Client: The target is a nucleotidyltransferase from Actinomycetes: MTFSPFSGADRLLTDSAGLFATLTGLGLPRGSYVICGSAALYVRGLRERIGDLDVLATGPAWRIAATLGAPRPAPSGYGLAIHHPAVPIEFVDRWTPGWCTDHLIESADVIDGLPFMRLACVLAWKEAARRPKDVPDIAAVHRLRRMWTGR

The starting design is a 68-residue minibinder: SIYRARAYLKKLVDSGDKAKIKKILTENSGARDLFGVLIEPVLEEEPKGSEIYKKHKKNYDMVKEILA

Modelled complex:
């Protein structure tokens, strides 16, 4: 049984279809990765466009990513990152200090066959980071919440 | 879209139809996740004596009981 209002199918087929199609084509094993960052807002309709994918990967998914490029220290200084050689997909083996990789992957919200980080986790991370590029995403969530209360 | 999901979820929870609420929220982790994201800040930020707080607290407690 599927709950149709949460479908992301048209989002996966639009301006970002090349990124999701490339990711899908890697055949990453279920339960070993989760799509994080702004893509998790995009698939839900909170963001209209994305330019890249951030993928948290472990075990078999990480090993597949490692066939695409050499792991290097992540720009954040936390964990390792691998960049896909052809498209802007970044694989990381750690997301943020204090957060359990396996738990983030296990708790993923599967939307149209792809695992996405839970909305609550994406928001908590963006609100903690409060980077300039996070401000529009946080504002979109605040608008969504205002519509819920009617204020 | 998430706006349609929000509208559906609000109508569902406001209906008080416990069987339907349980079915939908048990079957859809995304719906459970969205409900929490929308309601928890209301409970944290609204004055506890306000009608907004009272309504949302009632709905929150009902959903927690249903899913327990």
């Amino acid at each position: 049984m599927t709950f149709s209002p949460f479908s992301g199918a048209d989002r996966l087929l639009t301006d970002s279809a090349g990124l999701f199609a490339t990711l899908t084509g890697l055949g990453l094993p279920r339960g070993s990765y989760v799509i994080c960052g702004s893509a998790a807002l995009y698939v839900r309709g909170l963001r209209e466009r994305i330019g890249d994918l951030d993928v948290l990967a472990t075990g078999p998914a990480w090993r597949i990513a490692a066939t695409l490029g050499a792991p290097r220290p992540a720009p954040s200084g936390y964990g390792l990152a691998i960049h896909h050689p052809a498209v802007p997909i970044e694989f990381v083996d750690r997301w943020t200090p204090g957060w359990c990789t396996d738990h983030l992957i296990e708790s993923a919200d599967v939307i149209d066959g792809l695992p996405f980080m839970r909305l609550a986790c994406v928001l908590a991370w963006k609100e903690a980071a409060r980077r300039p590029k996070d401000v529009p995403d946080i504002a979109a969530v605040h608008r969504l919440r205002r519509m819920w209360t009617g204020r | 879209s998430i706006y349609r999901a929000r509208a559906y979820l609000k109508k569902l929870v406001d209906s008080g139809d416990k069987a339907k609420i349980k079915k939908i929220l048990t079957e859809n982790s995304g719906a459970r996740d969205l409900f929490g994201v929308l309601i928890e800040p209301v409970l944290e930020e609204e004055p506890k004596g306000s009608e907004i707080y009272k309504k949302h607290k009632k709905n929150y407690d009902m959903v927690k009981e249903i899913l327990a």

Where do they meet?

Consultant: Every structure and outcome here is computed, with no measured affinity behind it. On the target, Phe6 offers one hydrophobic patch and Leu144 and Trp148 another, with Arg44, Arg118, Arg145 and Arg151 adding positive charge. The binder covers them mainly with helices 1 and 3. Each round mutates the baseline, meaning the best binder so far, and is compared with it.

Client: Should Ala19Glu + Lys20Glu go into affinity maturation?

Consultant: It is optional; predicted binding seems unaffected, so the baseline stays. Neither helix 2 position holds a target contact before or after, though binder Lys10 loses its hydrogen bond to the backbone of target Trp148.

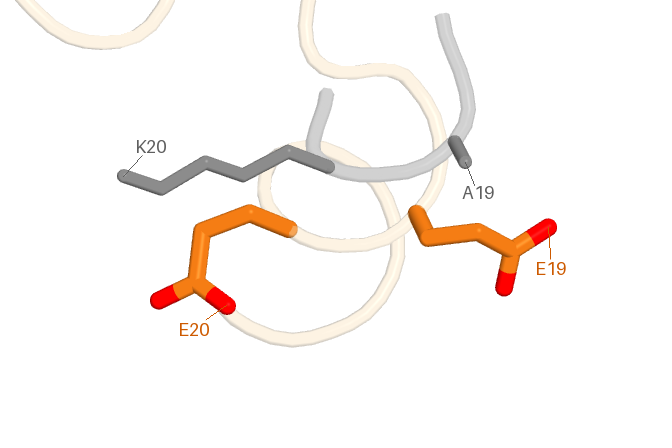
Ala19Glu + Lys20Glu, with old side chains gray and new ones orange; target residues, otherwise blue, are too distant to appear. Throughout, dashed lines are the polar contacts of just the one model drawn; the description keeps to bonds found in a majority of the models.

Client: Does Ala5Arg + Leu34Met improve complementarity with the target?

Consultant: No, predicted binding worsens. Binder Ala5 rests against target Pro5 and Phe6, and binder Leu34 also meets Phe6. The variant cannot be placed reliably; perhaps longer side chains crowd this patch.

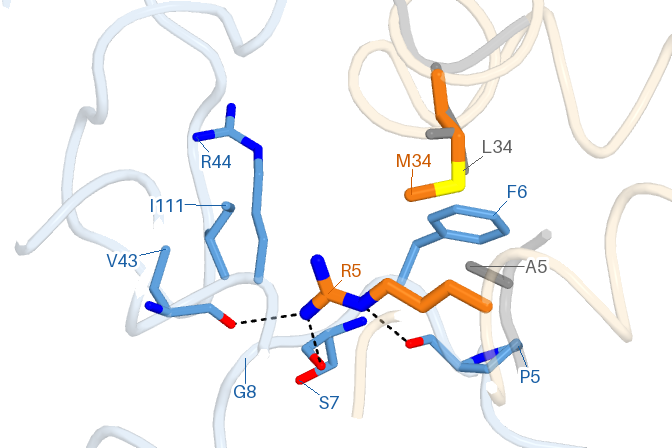
Ala5Arg + Leu34Met near target Pro5, Phe6, Arg44 and Ile111.

Client: Is Lys23Phe + Leu38Trp a downgrade from the baseline?

Consultant: Yes, a predicted downgrade, with no dependable binding geometry. Binder Lys23 has no lasting contact, whereas Leu38 nestles among target Leu144, Arg145 and Trp148. Tryptophan may be too bulky there, though the pairing obscures the cause.

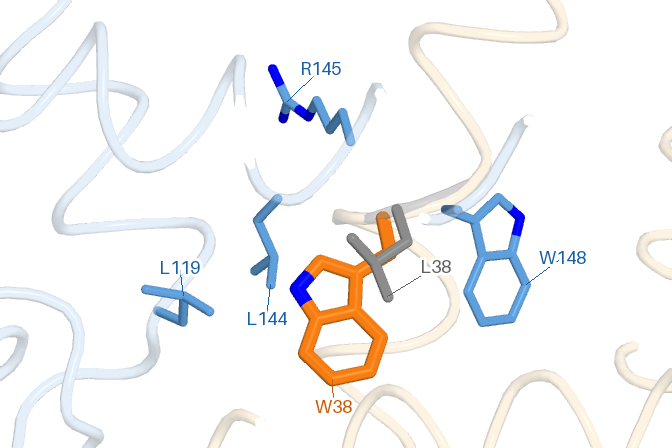
Leu38Trp overlaid on the earlier pose, near target Leu144, Arg145 and Trp148.

Client: Should Pro41Ala + Glu46Asp be taken forward?

Consultant: No; it is predicted to undermine binding, and its placement is uncertain. Binder Pro41 lies against target Arg145, and Glu46, in a binder loop, forms a salt bridge with target Arg151. Aspartate keeps the charge but may lack the reach.

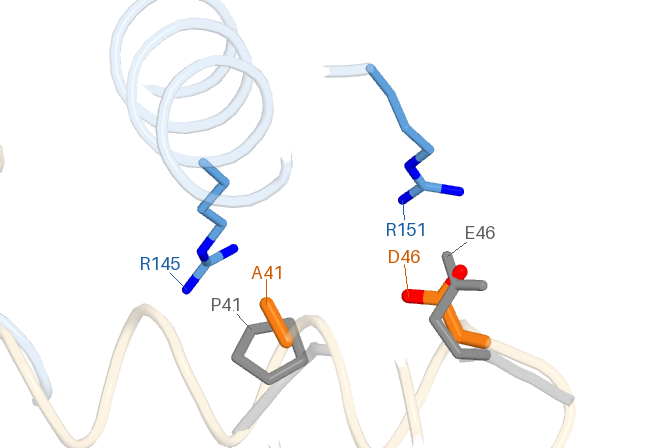
Pro41Ala + Glu46Asp overlaid on the earlier pose, near target Arg145 and Arg151.

Client: Does Ser1Lys + Ile2Val + Glu27Lys improve the fit?

Consultant: No, modelled binding worsens, and no clear pose emerges. Binder Ile2 touches target Arg44, Leu46 and Leu144 and shares a backbone hydrogen bond with Arg44; binder Ser1 only grazes the target, and Glu27 has no steady contact. Valine might fill less space, and extra lysines may suit an arginine-rich site poorly.

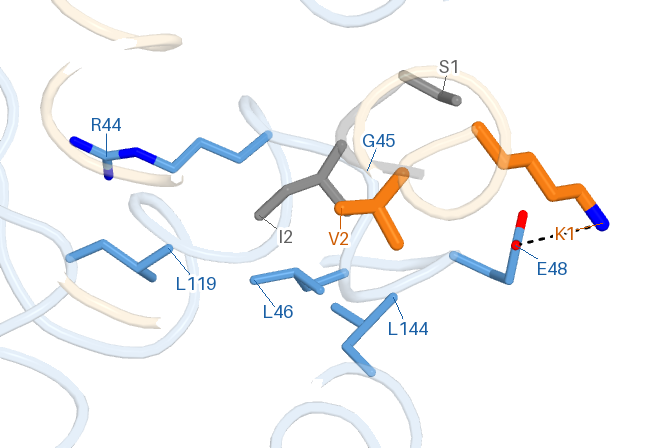
Ser1Lys + Ile2Val near target Arg44, Leu46 and Leu144.

Client: Would Leu34Tyr + Phe35Leu count as a downgrade?

Consultant: Yes, by prediction, and it docks ambiguously. In the baseline, these helix 3 neighbours reach target Phe6 and Trp148, respectively. Either a larger, more polar group at 34 or the missing ring at 35 could be responsible.

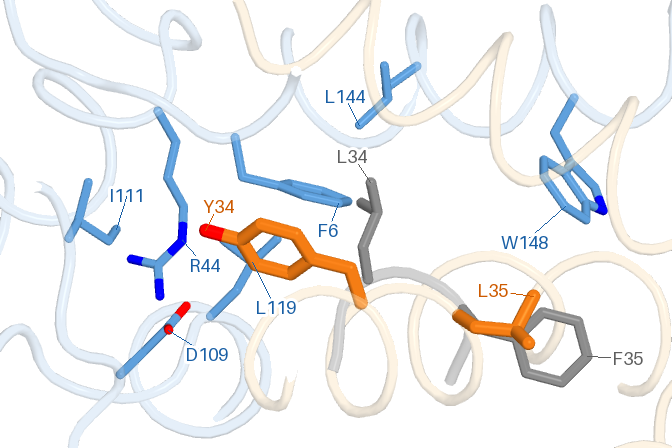
Leu34Tyr + Phe35Leu overlaid on the earlier pose, near target Phe6, Leu119 and Trp148.

Client: Does Ala31Val + Val37Ile belong in affinity maturation?

Consultant: No; expected binding weakens, without a trustworthy pose. Binder Ala31 meets target Phe3 and Phe6, while Val37 fits against target Leu119, Ala120 and Leu123. Both mutations add bulk where space may be tight.

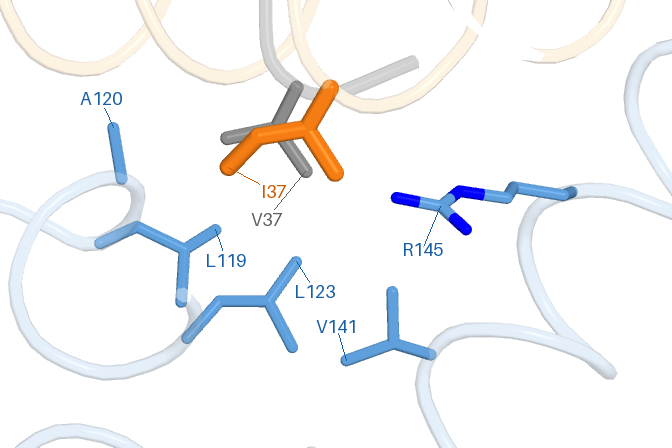
Val37Ile near target Leu119, Ala120 and Leu123.

Client: Does Ile39Met improve complementarity?

Consultant: Yes, predicted binding improves greatly, making this the baseline. Ile39 in binder helix 3 has no steady contact, but methionine reaches target Trp148, plausibly because its flexible, unbranched chain can settle against the indole ring. Binder Ile52 also gains target Thr149, although binder Phe35 loses its packing with Trp148 and His56 its hydrogen bond to it.

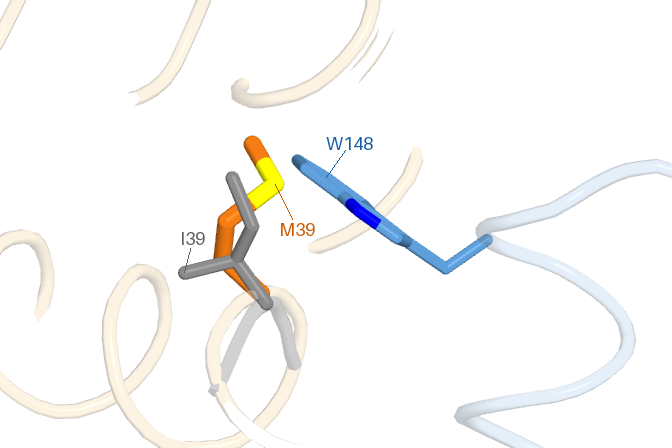
Ile39Met beside target Trp148.

Client: Should Tyr3Thr + Gly30Phe be considered a downgrade?

Consultant: No, a predicted upgrade, and both mutations are kept. Binder position 3 gives up packing against target Leu144 and Met147, now just brushing the latter. Position 30 goes from hardly reaching target Asp109 to contacting Phe6, Arg44, Asp109 and Ile111, and binder Asp33 gains a salt bridge with Arg44. Filling that space probably outweighs the loss, though neither mutation is isolated.

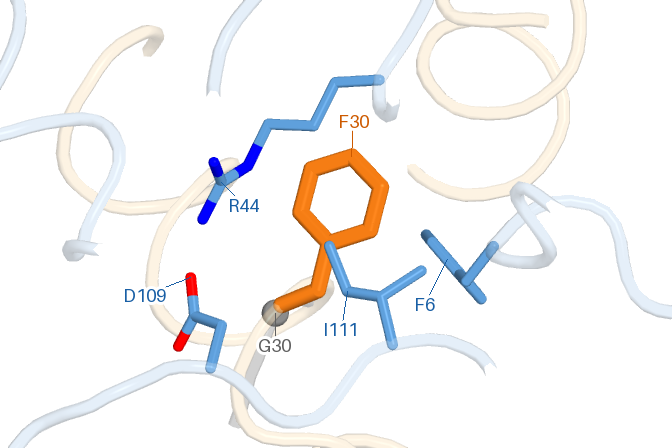
Gly30Phe among target Phe6, Arg44, Asp109 and Ile111.

Client: Should Ile2Thr + Leu9Ala go forward?

Consultant: No; predicted binding falls sharply, leaving no reliable pose. In helix 1, binder Ile2 covers target Arg44, Gly45, Leu46 and Leu144, and Leu9 touches target Trp148. Smaller side chains likely strip hydrophobic surface from both spots.

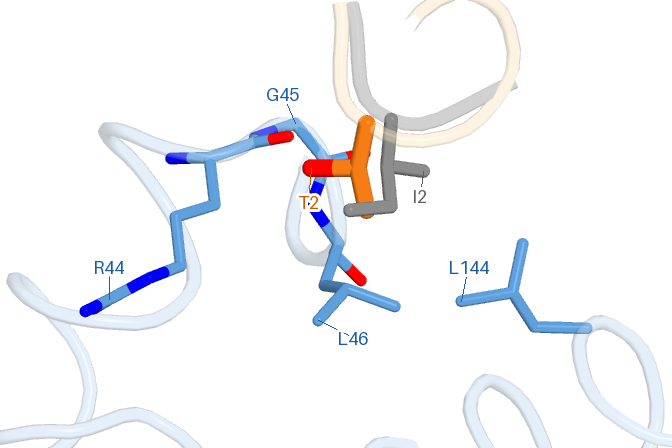
Ile2Thr overlaid on the earlier pose, near target Arg44, Leu46 and Leu144.

Client: Does Lys10Met + Phe30Met make a better interface?

Consultant: No, computed binding is much worse. Binder Met10 still touches target Trp148 but lacks lysine's hydrogen bond to its backbone. Met30 keeps target Phe6 and Arg44 while losing Asp109 and Ile111, suggesting that a ring fills this space better. Binder Ile52 also leaves target Thr149 and Arg151.

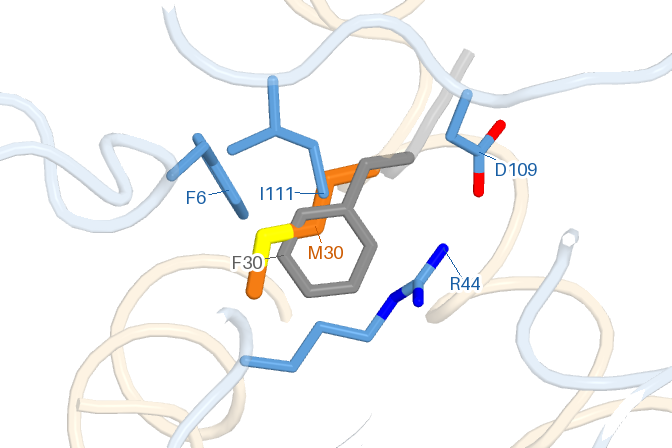
Phe30Met near target Phe6, Arg44, Asp109 and Ile111.

Client: Is Arg6Glu + Arg32Glu a step down?

Consultant: No, a predicted step up, and it becomes the baseline. Binder position 6 keeps target Leu144 and Trp148, drops Met147 and gains a hydrogen bond to the Trp148 backbone. Position 32, previously unengaged, forms a salt bridge with target Arg118. Elsewhere, binder Glu40 pairs with target Arg145 and Phe35 regains Trp148, though Ile2 loses its backbone hydrogen bond. The charge reversals plausibly suit this positive surface.

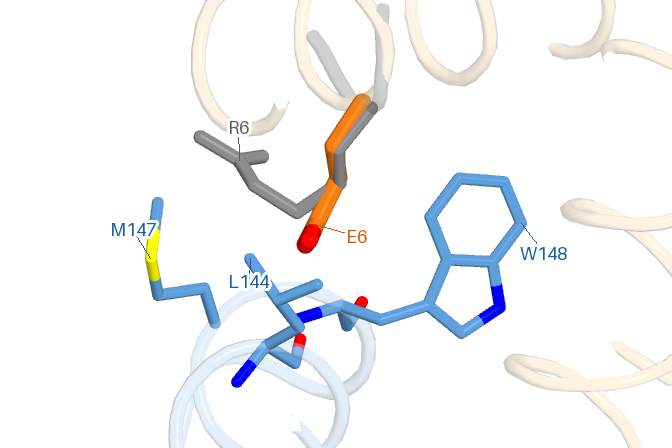
Arg6Glu beside target Leu144, Met147 and Trp148.

Client: Should Glu6Arg + Asn28Val + Phe30Ser enter affinity maturation?

Consultant: No; it is predicted to undermine binding severely, and the binder shifts. Its position 6 lets go of target Leu144 and Trp148, loop position 28 leaves target Phe6, and Ser30 only skims part of the patch the ring covers. The bridge from binder Glu40 to target Arg145 also goes. Lost packing and altered charge may both contribute.

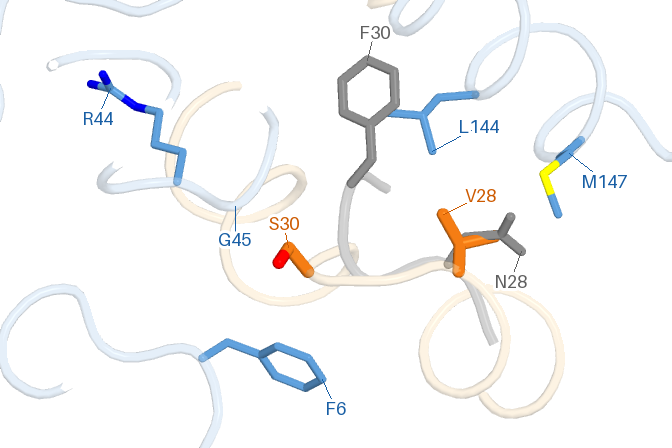
Asn28Val + Phe30Ser, with the old binder overlaid on the new pose, near target Phe6 and Arg44.

Client: Does Val42Pro improve the fit?

Consultant: No, predicted binding is far worse, with no settled pose. Binder Val42 only brushes target Trp148 and Thr149, so lost contacts explain little. A second proline directly after binder Pro41 may strain helix 3.

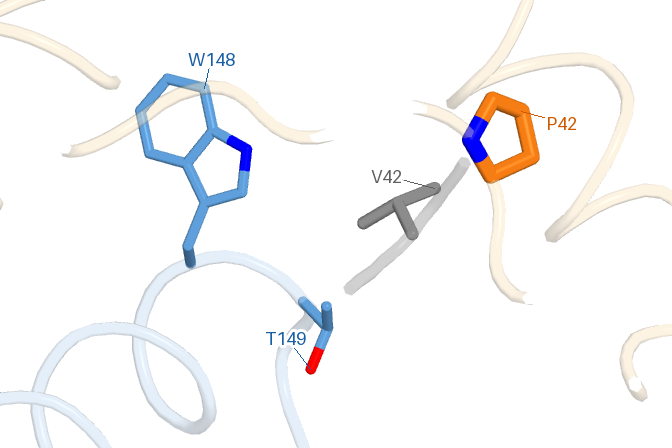
Val42Pro overlaid on the earlier pose, near target Trp148 and Thr149.

Client: Is Phe35His a downgrade?

Consultant: Yes, a large predicted one, and the complex becomes uncertain. Binder Phe35 lies against target Trp148. Histidine is aromatic too, but smaller and more polar, so hydrophobic character seems to matter here.

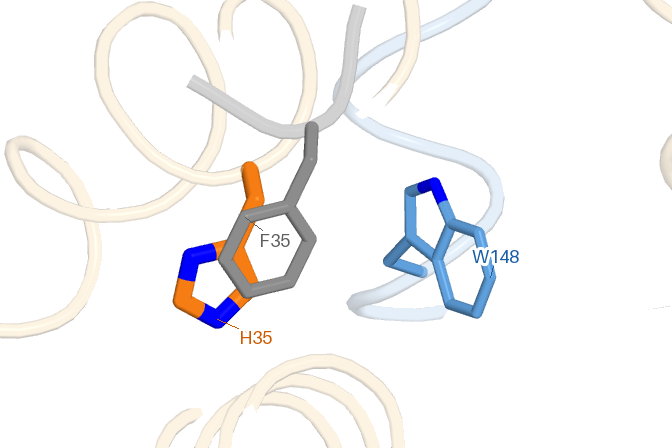
Phe35His beside target Trp148.

Client: Should Val37Phe be carried forward?

Consultant: No; modelled binding weakens. The ring retains target Leu119, Ala120 and Leu123 and adds packing with Val141 and Arg145. However, binder Glu32 loses its bridge to target Arg118, and Asp33 its packing against target Leu119. Extra bulk may gain local contacts by disturbing neighbouring ones.

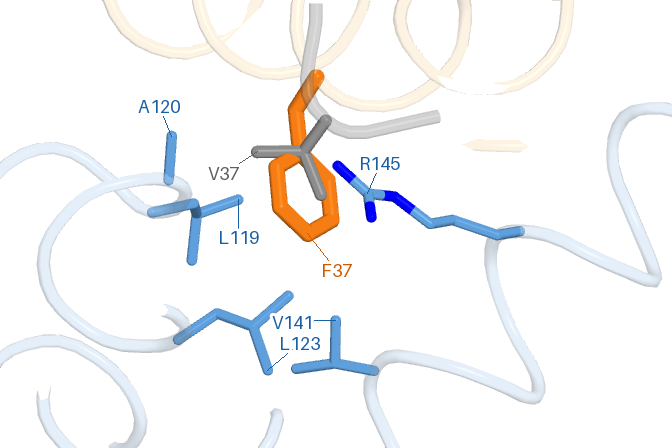
Val37Phe among target Leu119, Ala120, Leu123, Val141 and Arg145.

Client: Does Phe30Tyr + Pro41Gly + Val42Pro improve complementarity?

Consultant: Yes, predicted binding improves, and all three join the baseline. Binder Tyr30 keeps phenylalanine's contacts and adds a hydrogen bond from its own backbone to target Asp109. Gly41 largely releases target Arg145, while Pro42 now sits against target Trp148 and Thr149. Since Val42Pro alone fares badly, a flexible glycine before it may accommodate the proline, but individual contributions remain unresolved.

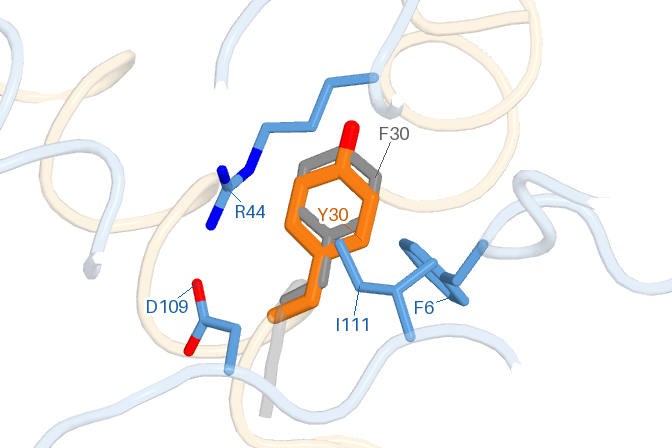
Phe30Tyr among target Phe6, Arg44, Asp109 and Ile111.

Client: Would Phe35Tyr be a step down?

Consultant: Yes, a steep drop in predicted binding, with no convincing pose. Only a hydroxyl is added to the ring touching target Trp148. As with histidine, a polar group may be unwelcome there, or space may be short.

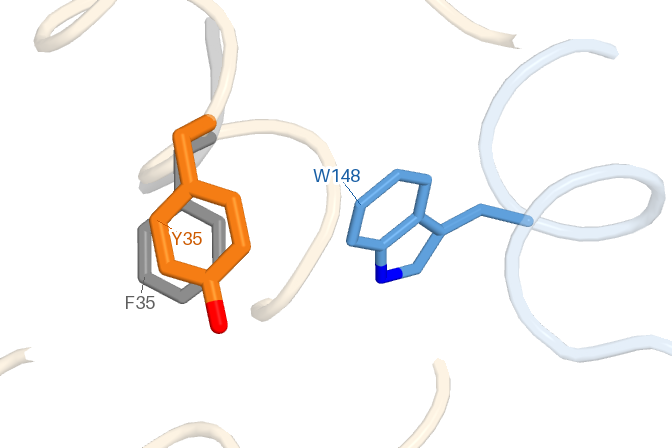
Phe35Tyr overlaid on the earlier pose, beside target Trp148.

Client: Should Asn28Asp + Ala31Ser go into affinity maturation?

Consultant: No; expected binding suffers greatly, and the binder's position becomes unclear. Both original residues touch target Phe6. A charge or a hydroxyl may be costly to bury against that ring.

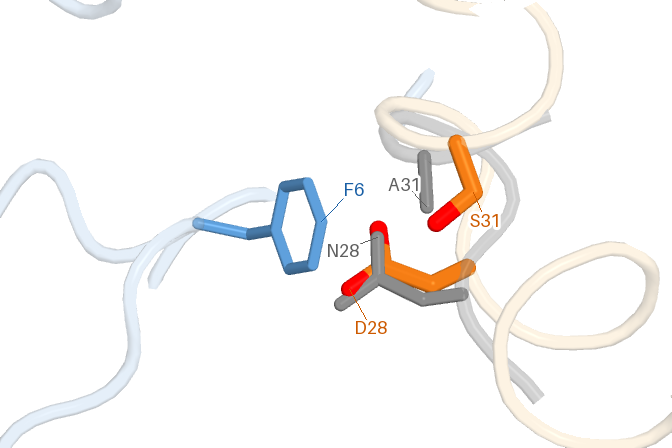
Asn28Asp + Ala31Ser overlaid on the earlier pose, beside target Phe6.

Client: Which design comes out best overall?

Consultant: The one carrying Tyr3Thr + Arg6Glu + Gly30Tyr + Arg32Glu + Ile39Met + Pro41Gly + Val42Pro: SITRAEAYLKKLVDSGDKAKIKKILTENSYAEDLFGVLMEGPLEEEPKGSEIYKKHKKNYDMVKEILA

It is predicted to bind far better than the start, with a confidently modelled interface.

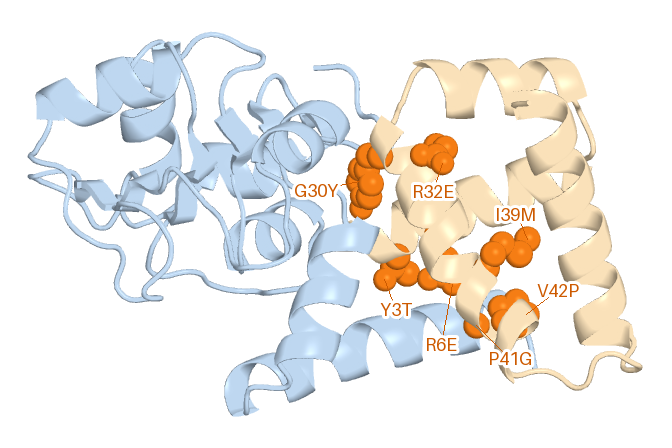
The final complex, with the target pale blue, the binder pale orange and side chains that differ from the start as orange spheres.

Client: What does this target want from a binder?

Consultant: The predictions favor hydrophobic cover around target Trp148, supplied by binder Leu9, Phe35, Leu38, Met39 and Pro42, with Glu6 and Lys10 hydrogen-bonding to its backbone. Single mutations give the clearest support for methionine at 39 and phenylalanine at 35.

Around target Phe6, they favor an aromatic ring at binder position 30, alongside Asn28 and the small Ala5 and Ala31. Aliphatic side chains suit two other spots: binder Ile2 against target Leu46 and Leu144, and binder Val37 against target Leu119 and Ala120. Acidic binder residues meet the target's arginines: Glu32 pairs with Arg118, Asp33 with Arg44 and Arg118, Glu40 with Arg145, and Glu46 with Arg151.

In the binder, the predictions argue against polar rings at 35, phenylalanine at 37 and consecutive prolines at 41 and 42. Less certainly, because those mutations come in combinations, they discourage shrinking 2 or 9, enlarging 5, 31 or 38, removing the ring at 30, and adding polarity at 28 and 31.